Substitutions in a minibinder against a UBC core domain protein

The target is a UBC core domain-containing protein from Mortierellaceae.

Target sequence: MDNTPAYQKLVAEFRELSQHAPQGVAAGPISEDNYFEWEAVIEGPEGTPYEGGIFPAVLSFPQNYPDAPPSVKFSGQMFHPNIDQEGKMQIPLLQAGKDAWSSTDGVEKVLKEVSYILTHPNLAIAVNKEASNVWSTDRKQFDAVVRTTVRNNLET

Starting binder sequence: SKEKERAIRLVKRFVAEAIKAVKKLTAKEAVKEIIPLVKELIEQLPEDKRELAKELLAFLENVSEEELEEFDEDPGKLENVLLNFMAAFIRSQ

The two are predicted to dock like this:
């Protein structure tokens, strides 16, 4: 069972990520016996309202990985147009289809895109209407709500 | 459980504070400042949850001058050590 193409790819990606991780992200499988669930930790980028925040997330991989993308679900409260109230993140890369996910993509690209979209919301696929509206109409208020949310997450 | 949740919160606070030090200081100064923070974290953690923090402490106490130079050239590497510690800690819960 652990010789599946999905498992072999995830093992290889963990090795590569361990050697050459992108700045501001860390991730790995929850155990040696389950490479289809990963814990990720995303640092809020400096110079943004997410600064100082540390955001755990779970990556869940389908059995036919990499034919289909993983899902990304943040564990704590987030205020962001592309993250719903349950913490699930929607970005173009993670959607099935000919123009988004490719079977040659991998975990490193997912983590980079998650970190990038944190500061570059994609309103075309927004899933949090309140956050999307505030982002579009009042960036100072958006930043203030985000900073409050980040502070509360660190204290809980 | 409440104990698991408290432990994760303690680690999160430590990592957030340690990353601030990495961003403001040289690698050598940051390591020197972080060491007492991880010692305090170890004391606050239940005994059965201290192993990963003790491993981080050992790494920091034994960091080489070559590693410090690498961290000075790319502070993101030291930040990633801290993020990897947190990810591993959460996984172990």
């Amino acid at each position: 069972m652990d010789n599946t193409p999905a498992y072999q790819k995830l093992v290889a990606e963990f090795r590569e990520l361990s050697q050459h991780a992108p700045q501001g992200v860390a991730a790995g499988p929850i155990s040696e016996d389950n490479y289809f669930e990963w814990e990720a930790v995303i640092e809020g980028p400096e110079g943004t309202p997410y600064e100082g925040g540390i955001f755990p997330a779970v990556l869940s991989f389908p059995q036919n990985y990499p034919d289909a993308p993983p899902s990304v679900k943040f564990s704590g409260q987030m205020f962001h147009p592309n993250i719903d109230q349950e913490g699930k993140m929607q970005i173009p890369l993670l959607q099935a289809g000919k123009d988004a996910w490719s079977s040659t993509d991998g975990v490193e690209k997912v983590l980079k895109e998650v970190s990038y979209i944190l500061t570059h919301p994609n309103l075309a696929i927004a899933v949090n209407k309140e956050a999307s509206n505030v982002w579009s109409t009042d960036r100072k208020q958006f930043d203030a709500v985000v900073r409050t949310t980040v502070r509360n997450n660190l204290e809980t | 459980s409440k104990e698991k949740e408290r432990a994760i919160r303690l680690v999160k606070r430590f990592v957030a504070e340690a990353i601030k030090a990495v961003k403001k200081l040289t690698a050598k100064e940051a390591v020197k400042e972080i060491i007492p923070l991880v010692k305090e974290l170890i004391e606050q953690l239940p005994e059965d949850k201290r192993e990963l923090a003790k491993e981080l402490l050992a790494f920091l106490e034994n960091v080489s001058e070559e590693e410090l130079e690498e961290f000075d050239e790319d502070p993101g590497k030291l930040e990633n050590v801290l993020l990897n510690f947190m990810a591993a800690f959460i996984r172990s819960q």

However plausible they look, the structures and binding effects described here are all computed predictions, not measurements.

Step 1 changes Ala16 to Gly in helix 1 of the binder, and the variant is predicted to bind worse than the starting design. The alanine rests against target Leu154, whereas glycine loses that contact and only grazes target Ile54. Removing the methyl group probably costs both packing and helix stability. The starting design remains the current lead.

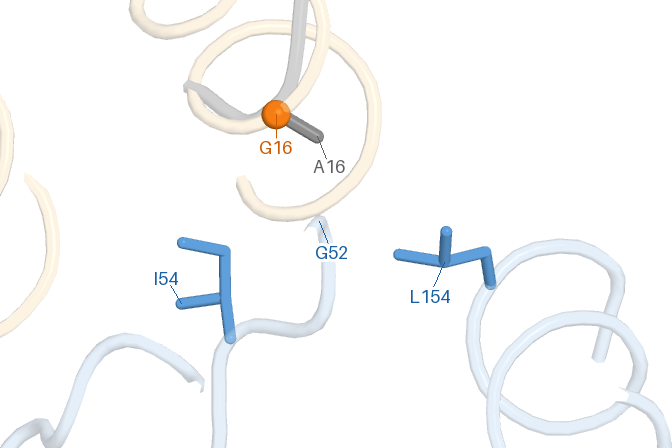
Binder Ala16 to Gly, with the old side chain in gray, the new residue in orange, and target Gly52, Ile54 and Leu154 in blue. These views use one predicted model apiece and draw its polar contacts as dashes; the text counts only contacts that most of the models share.

Step 2 combines Arg9 to His, Ala16 to Met and Lys23 to Asn. This design is predicted to bind far worse and is dropped. In the current lead, Arg9 lies against target Glu155 and Thr156, Ala16 meets target Leu154, and Lys23 forms salt bridges with target Glu43 and Glu46. The variant cannot be placed reliably on the target. Lost positive charge and crowding at position 16 are both possible causes.

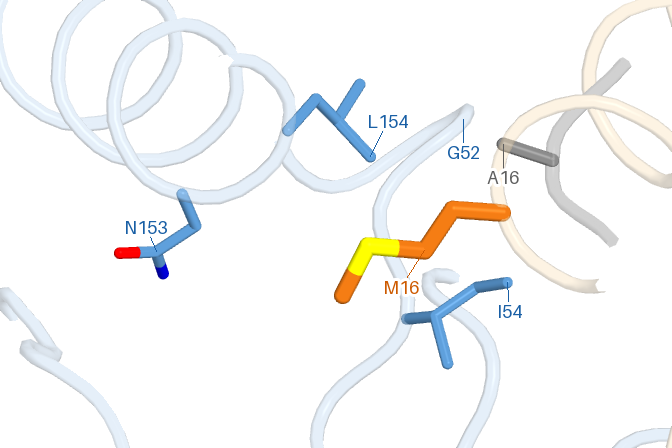
Binder Ala16 to Met beside target Ile54, Asn153 and Leu154.

Step 3 makes Arg9 to Met, Arg13 to Val and Arg91 to Leu, and the result is predicted to bind far worse, so none is kept. Besides the Arg9 contacts, the current lead has Arg13 brushing target Leu154 and Glu155, and Arg91 lying along target Gly28, Ile30 and Glu39. No trustworthy bound arrangement emerges. Stripping three positive charges from near acidic target residues may be responsible, but no single substitution can be blamed.

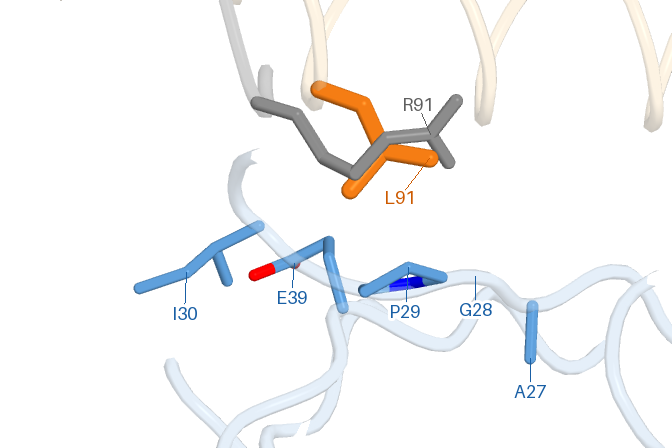
Binder Arg91 to Leu near target Gly28, Pro29, Ile30 and Glu39.

Step 4, Arg91 to Ile in helix 5, is predicted to bind better and becomes the current lead. Isoleucine gives up the arginine's contact with target Gly28 and its hydrogen bond to the backbone of target Pro29, but stays against target Ile30 and Glu39. Elsewhere, binder Val15 now meets target Ile54. A compact hydrophobic side chain may suit Ile30 better than a long charged one, which loses more freedom when held in place.

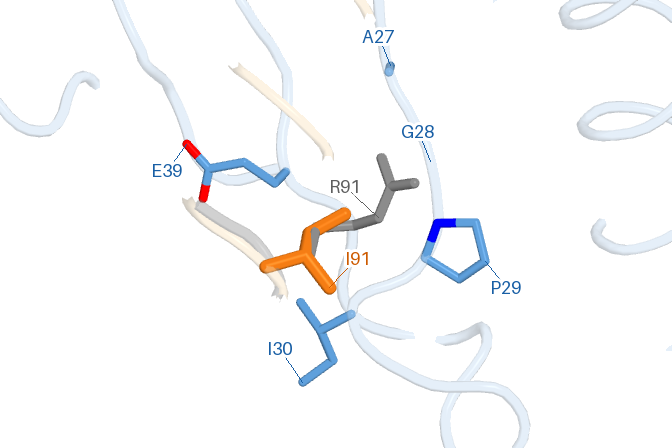
Binder Arg91 to Ile with target Gly28, Pro29, Ile30 and Glu39.

In step 5, changing Glu79 to Trp gives a design predicted to bind far worse. The glutamate sits near target Glu43, an apparent charge repulsion, and tryptophan removes that charge while resting on target Gln23. These contacts do not explain the loss, a reminder that an awkward-looking pair is not always worth removing. Glu79 stays.

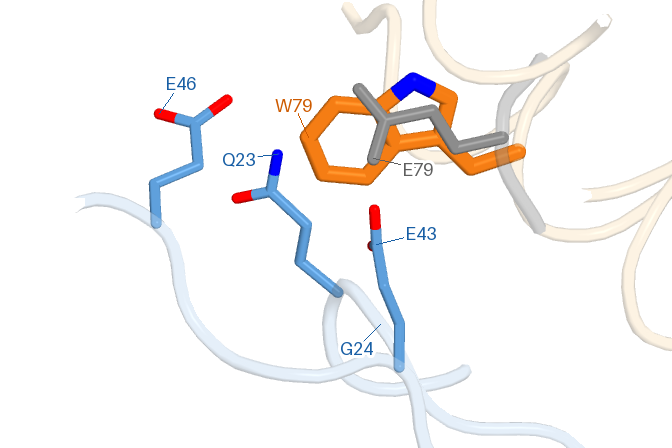
Binder Glu79 to Trp near target Gln23, Glu43 and Glu46.

Step 6 brings together Arg9 to Lys, Ala87 to Val and Ile90 to Pro. The combination is predicted to bind worse and is set aside. Lys9 keeps the contact with target Thr156, and Val87 settles onto target Ala26, Ala27 and Val41, a patch that alanine hardly reaches. Pro90, however, loses the isoleucine's hold on target Glu39 and Pro56. Binder Lys12, Leu83 and Met86 also part from target Leu154, Glu43 and Pro56, respectively. Proline disrupts helices and is the natural suspect, though it is not tested alone.

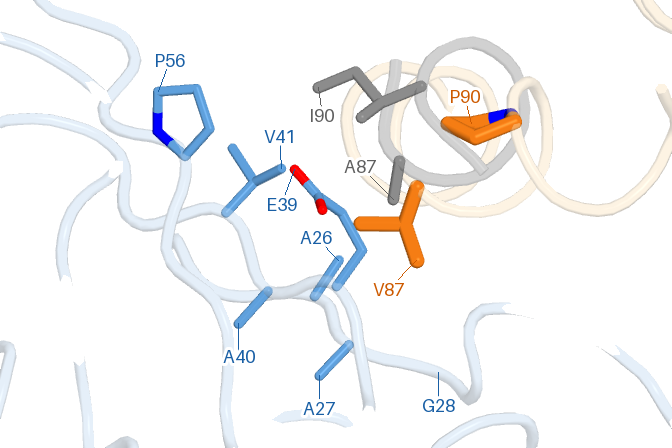
Binder Ala87 to Val and Ile90 to Pro with target Ala26, Ala27, Glu39, Val41 and Pro56.

Step 7 tries Arg9 to Lys, Glu79 to Arg and Ile90 to Ala, which together are predicted to bind far worse. Arg79 gains a hydrogen bond to target Gln23 and a salt bridge with target Glu43. Meanwhile, Lys9 leaves target Thr156 and only skims Glu155, and Ala90 reaches target Glu39 but not Pro56. That proline also loses binder Met86, while picking up binder Lys12. The new polar interactions apparently do not offset the other changes, and the current lead stands.

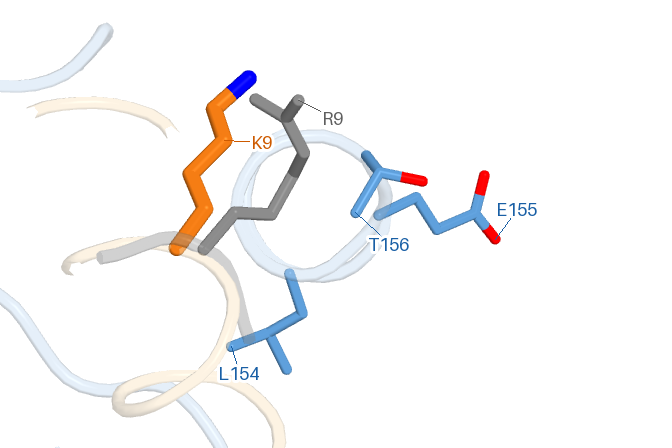
Binder Arg9 to Lys beside target Leu154, Glu155 and Thr156.

With Ile90 to Asn in step 8, the design is predicted to bind worse. Asparagine touches target Glu39 and hydrogen bonds to it, but no longer reaches target Pro56. Binder Met86 also leaves Pro56, while binder Lys12 gains target Ile54. Proline, alanine and asparagine at position 90 all lose Pro56, suggesting that its nonpolar ring needs a sizeable hydrophobic partner here. Ile90 is retained.

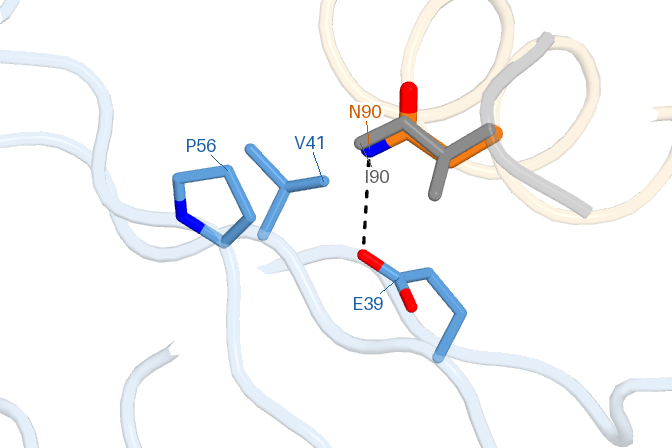
Binder Ile90 to Asn with target Glu39, Val41 and Pro56.

Step 9 changes Asn80 to Ser and is predicted to bind about as well as the current lead, which stays in place. Asparagine hydrogen bonds to the backbone of target Pro22 and Gly24, while the shorter serine makes only glancing contact with target Ala21 and Pro22. Those hydrogen bonds seem to add little, perhaps because water can satisfy the same groups.

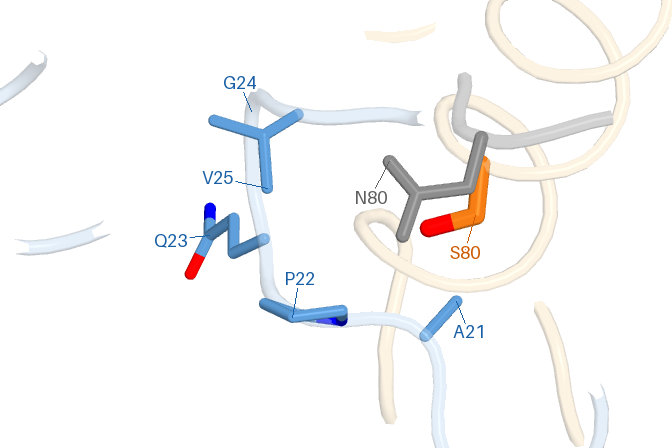
Binder Asn80 to Ser near target Ala21, Pro22 and Gly24.

Step 10 takes Ala16 to Val, and this variant is predicted to bind far worse. Valine still meets target Leu154, but binder Val15 comes off target Ile54 and binder Met86 comes off target Pro56. The branched side chain may shift how the helices sit on the target. Since glycine also fares poorly, alanine's small size and preference for helices look well matched to this site, and it stays.

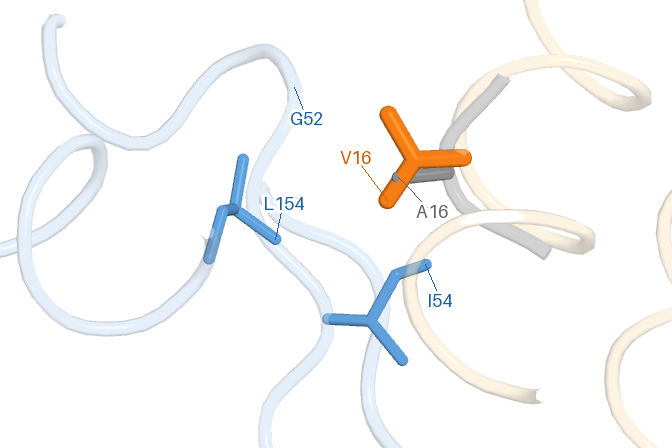
Binder Ala16 to Val beside target Gly52, Ile54 and Leu154.

The substitution in step 11 is Ile91 to Lys, which is predicted to bind worse and is not kept. Lysine holds on to target Ile30 and Glu39 and restores the hydrogen bond to the backbone of target Pro29, while binder Lys12 gains target Ile54. Both arginine and lysine make that bond yet trail isoleucine, so compact nonpolar packing probably matters more here.

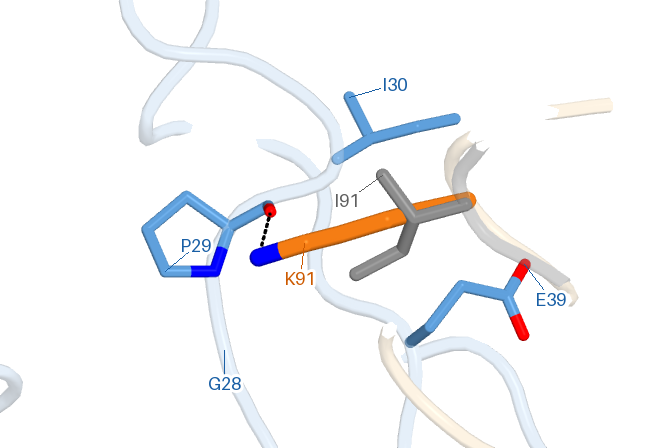
Binder Ile91 to Lys with target Pro29, Ile30 and Glu39.

Step 12 changes Ala87 to Lys in helix 5. The design is predicted to bind better and takes over as the current lead, carrying Lys87 and Ile91. Alanine only brushes target Ala26, Glu39 and Val41, whereas lysine lies against target Ala27 and Glu39. The longer side chain probably fills spare room, and its charge may help, although no salt bridge appears. The gain comes even though binder Asn80 loses its bonds to target Pro22 and Gly24, and binder Leu83 leaves target Glu43.

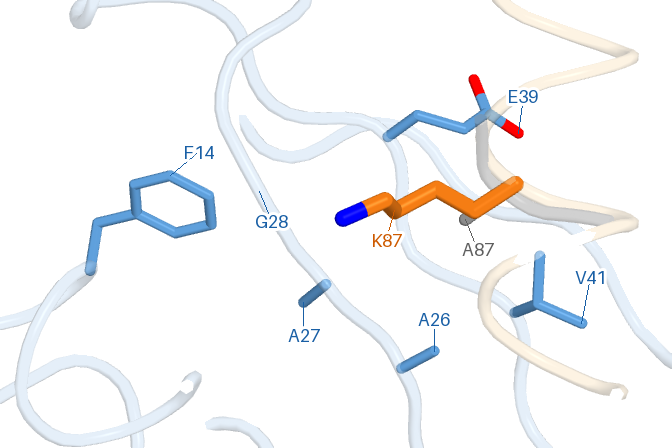
Binder Ala87 to Lys near target Ala26, Ala27, Glu39 and Val41.

Step 13, Lys87 to Val, is predicted to bind about the same, so Lys87 stays. Valine keeps target Ala27 and trades Glu39 for Ala26 and Val41, while binder Asn84 loses its contact with Ala26. That an uncharged residue does as well suggests position 87 depends more on filling space than on positive charge.

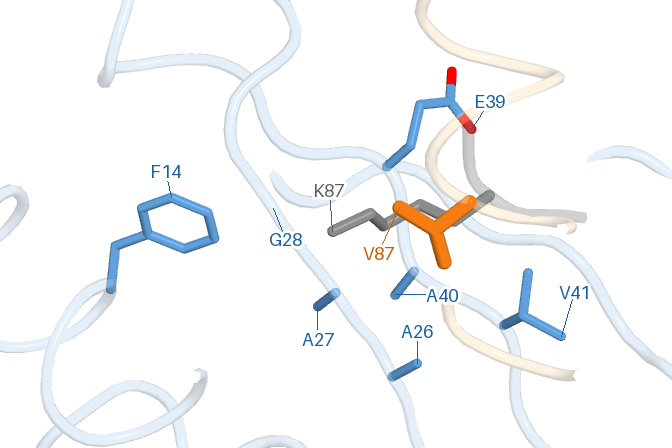
Binder Lys87 to Val with target Ala26, Ala27, Glu39 and Val41.

Step 14 combines Lys12 to Gly, Arg13 to Gln and Asn80 to Lys. It is predicted to bind far worse and is discarded. In the current lead, Lys12 lies across target Ile54 and Leu154 and hydrogen bonds to the backbone of target Asn153. Arg13 also touches Leu154, and Asn80 bonds to the backbone of target Val25. The variant has no dependable placement. Losing the lysine and putting glycine in helix 1 could explain this, but the three effects cannot be separated.

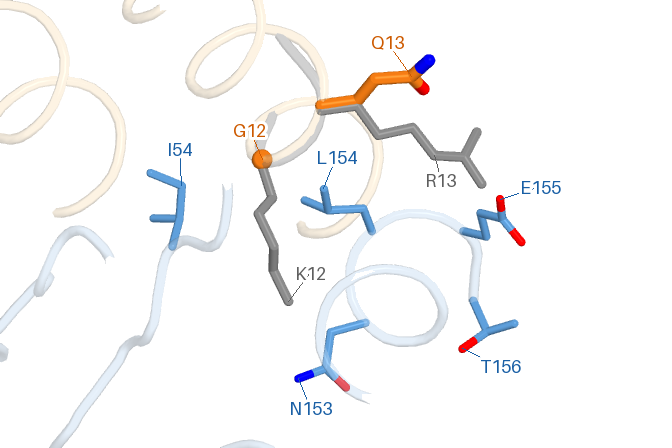
Binder Lys12 to Gly and Arg13 to Gln, overlaid on the current lead's pose, near target Ile54, Asn153 and Leu154.

Changing Arg9 to Asp in step 15 yields a design predicted to bind far worse. Arginine rests on target Glu155 and Thr156 and hydrogen bonds to the Thr156 backbone, whereas the aspartate variant gives no reliable complex. A short, negative side chain is probably unable to make those contacts and is repelled by this acidic end of the target. Arg9 remains.

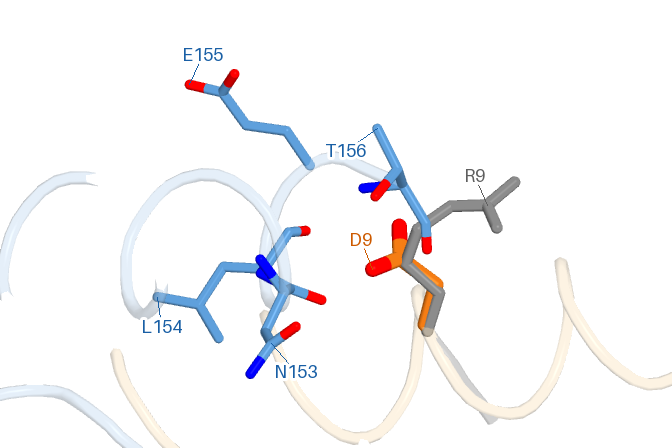
Binder Arg9 to Asp, overlaid on the current lead's pose, beside target Glu155 and Thr156.

Step 16 makes Ala18 to Ser, Met86 to Ala and Lys87 to Val. This design is predicted to bind better, and all three pass into the current lead. Position 18 has no lasting target contact before or after. Met86 covers target Val41, Ile54 and Pro56, while Ala86 only grazes Val41. Val87 spans target Ala26, Ala27, Glu39 and Val41. Binder Arg9 gains a hydrogen bond to the backbone of target Glu155, binder Lys12 exchanges target Leu154 for Pro56, and binder Asn84 leaves target Ala26.

Valine alone makes little difference in step 13, so the gain presumably involves Ser18, Ala86 or the combination. One possibility is that a smaller residue at 86 lets its neighbours settle more closely. The result also cautions against blaming earlier setbacks on the lost contact between binder Met86 and target Pro56.

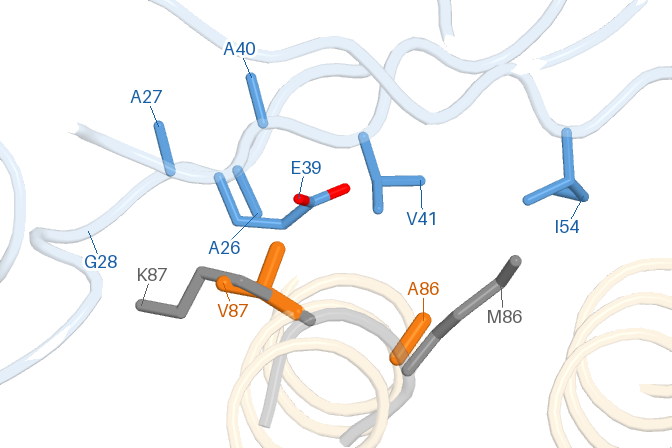
Binder Met86 to Ala and Lys87 to Val with target Ala26, Ala27, Glu39, Val41 and Ile54.

Step 17 changes Ile19 to Tyr in helix 1, and the variant is predicted to bind far worse. Both residues lie against target Glu43, and binder Arg13 even gains a hydrogen bond to the backbone of target Leu154. The ring may be too bulky, but the contacts offer no clear explanation. Ile19 is kept.

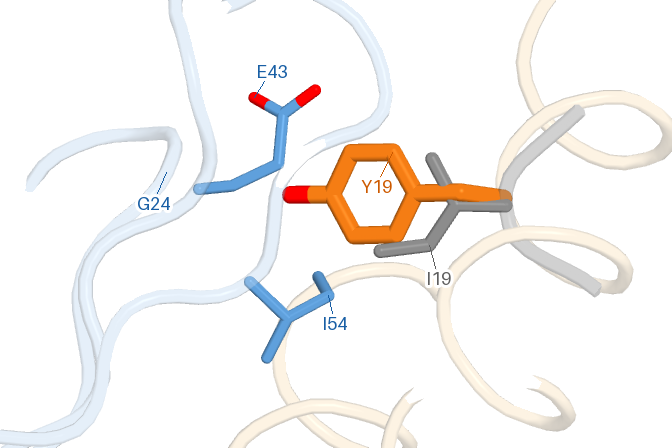
Binder Ile19 to Tyr near target Gly24, Glu43 and Ile54.

Step 18 joins Arg9 to Lys, Lys12 to Gln and Ile91 to Arg. The set is predicted to bind worse and is not adopted. Lys9 keeps the backbone bond to target Glu155 but stops packing against Glu155 and Thr156. Gln12 stays on target Pro56 and bonds to the backbone of target Ile54, but loses the packing on Ile54 and the bonds to target Asn153. Arg91 touches and bonds to target Pro29 while leaving Ile30. Step 4 makes Arg91 a likely contributor, though the others may share the cost.

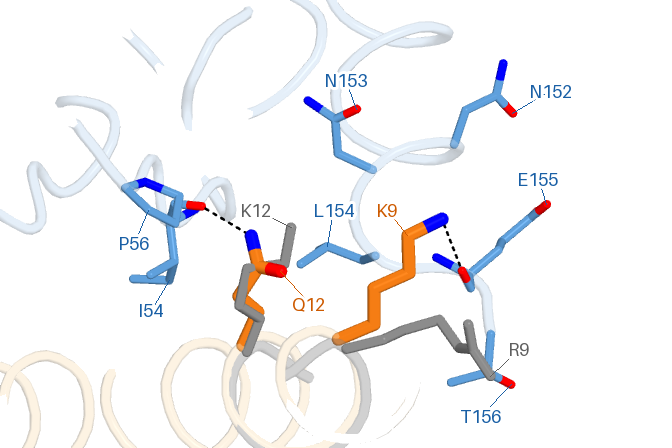
Binder Arg9 to Lys and Lys12 to Gln with target Ile54, Pro56, Asn153, Glu155 and Thr156.

The best design overall comes from step 16 and is predicted to bind far better than the start. It carries Ala18 to Ser, Met86 to Ala, Ala87 to Val and Arg91 to Ile.

Final binder sequence: SKEKERAIRLVKRFVAESIKAVKKLTAKEAVKEIIPLVKELIEQLPEDKRELAKELLAFLENVSEEELEEFDEDPGKLENVLLNFAVAFIISQ

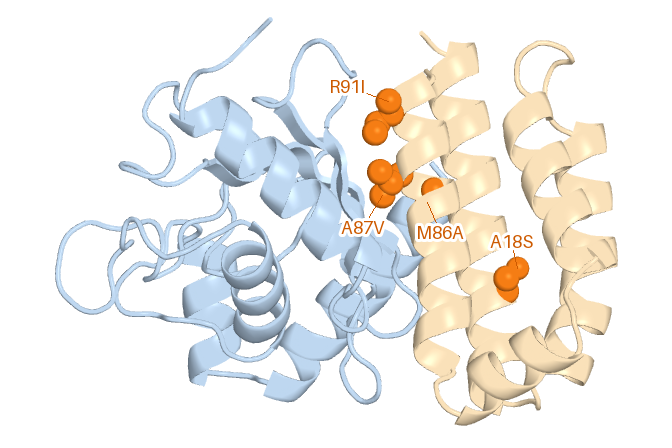
The whole final complex, with the target in pale blue, the binder in pale orange and the side chains that differ from the start as orange spheres.

Against this target, the predictions favor an interface carried by binder helices 1 and 5. On helix 1, they favor long, positive side chains: Arg9 at target Glu155 and Thr156, Lys12 at target Ile54, Pro56 and Asn153, and Lys23 at target Glu43 and Glu46. Of these, only position 9 is tested alone. Between them, the preferred residues are a small alanine at 16 against target Leu154 and an isoleucine at 19 against target Glu43.

On helix 5, the predictions favor close, mostly hydrophobic packing: valine or lysine at 87 near target Ala27 and Glu39, isoleucine at 90 on target Pro56, and isoleucine at 91 on target Ile30. Position 86 can be small, at least alongside Ser18 and Val87, while position 80 tolerates serine and Glu79 is best left alone. The predictions argue against negative charge at 9, glycine or valine at 16, large aromatics at 19 or 79, and giving up nonpolar packing at 90 or 91 for an extra hydrogen bond.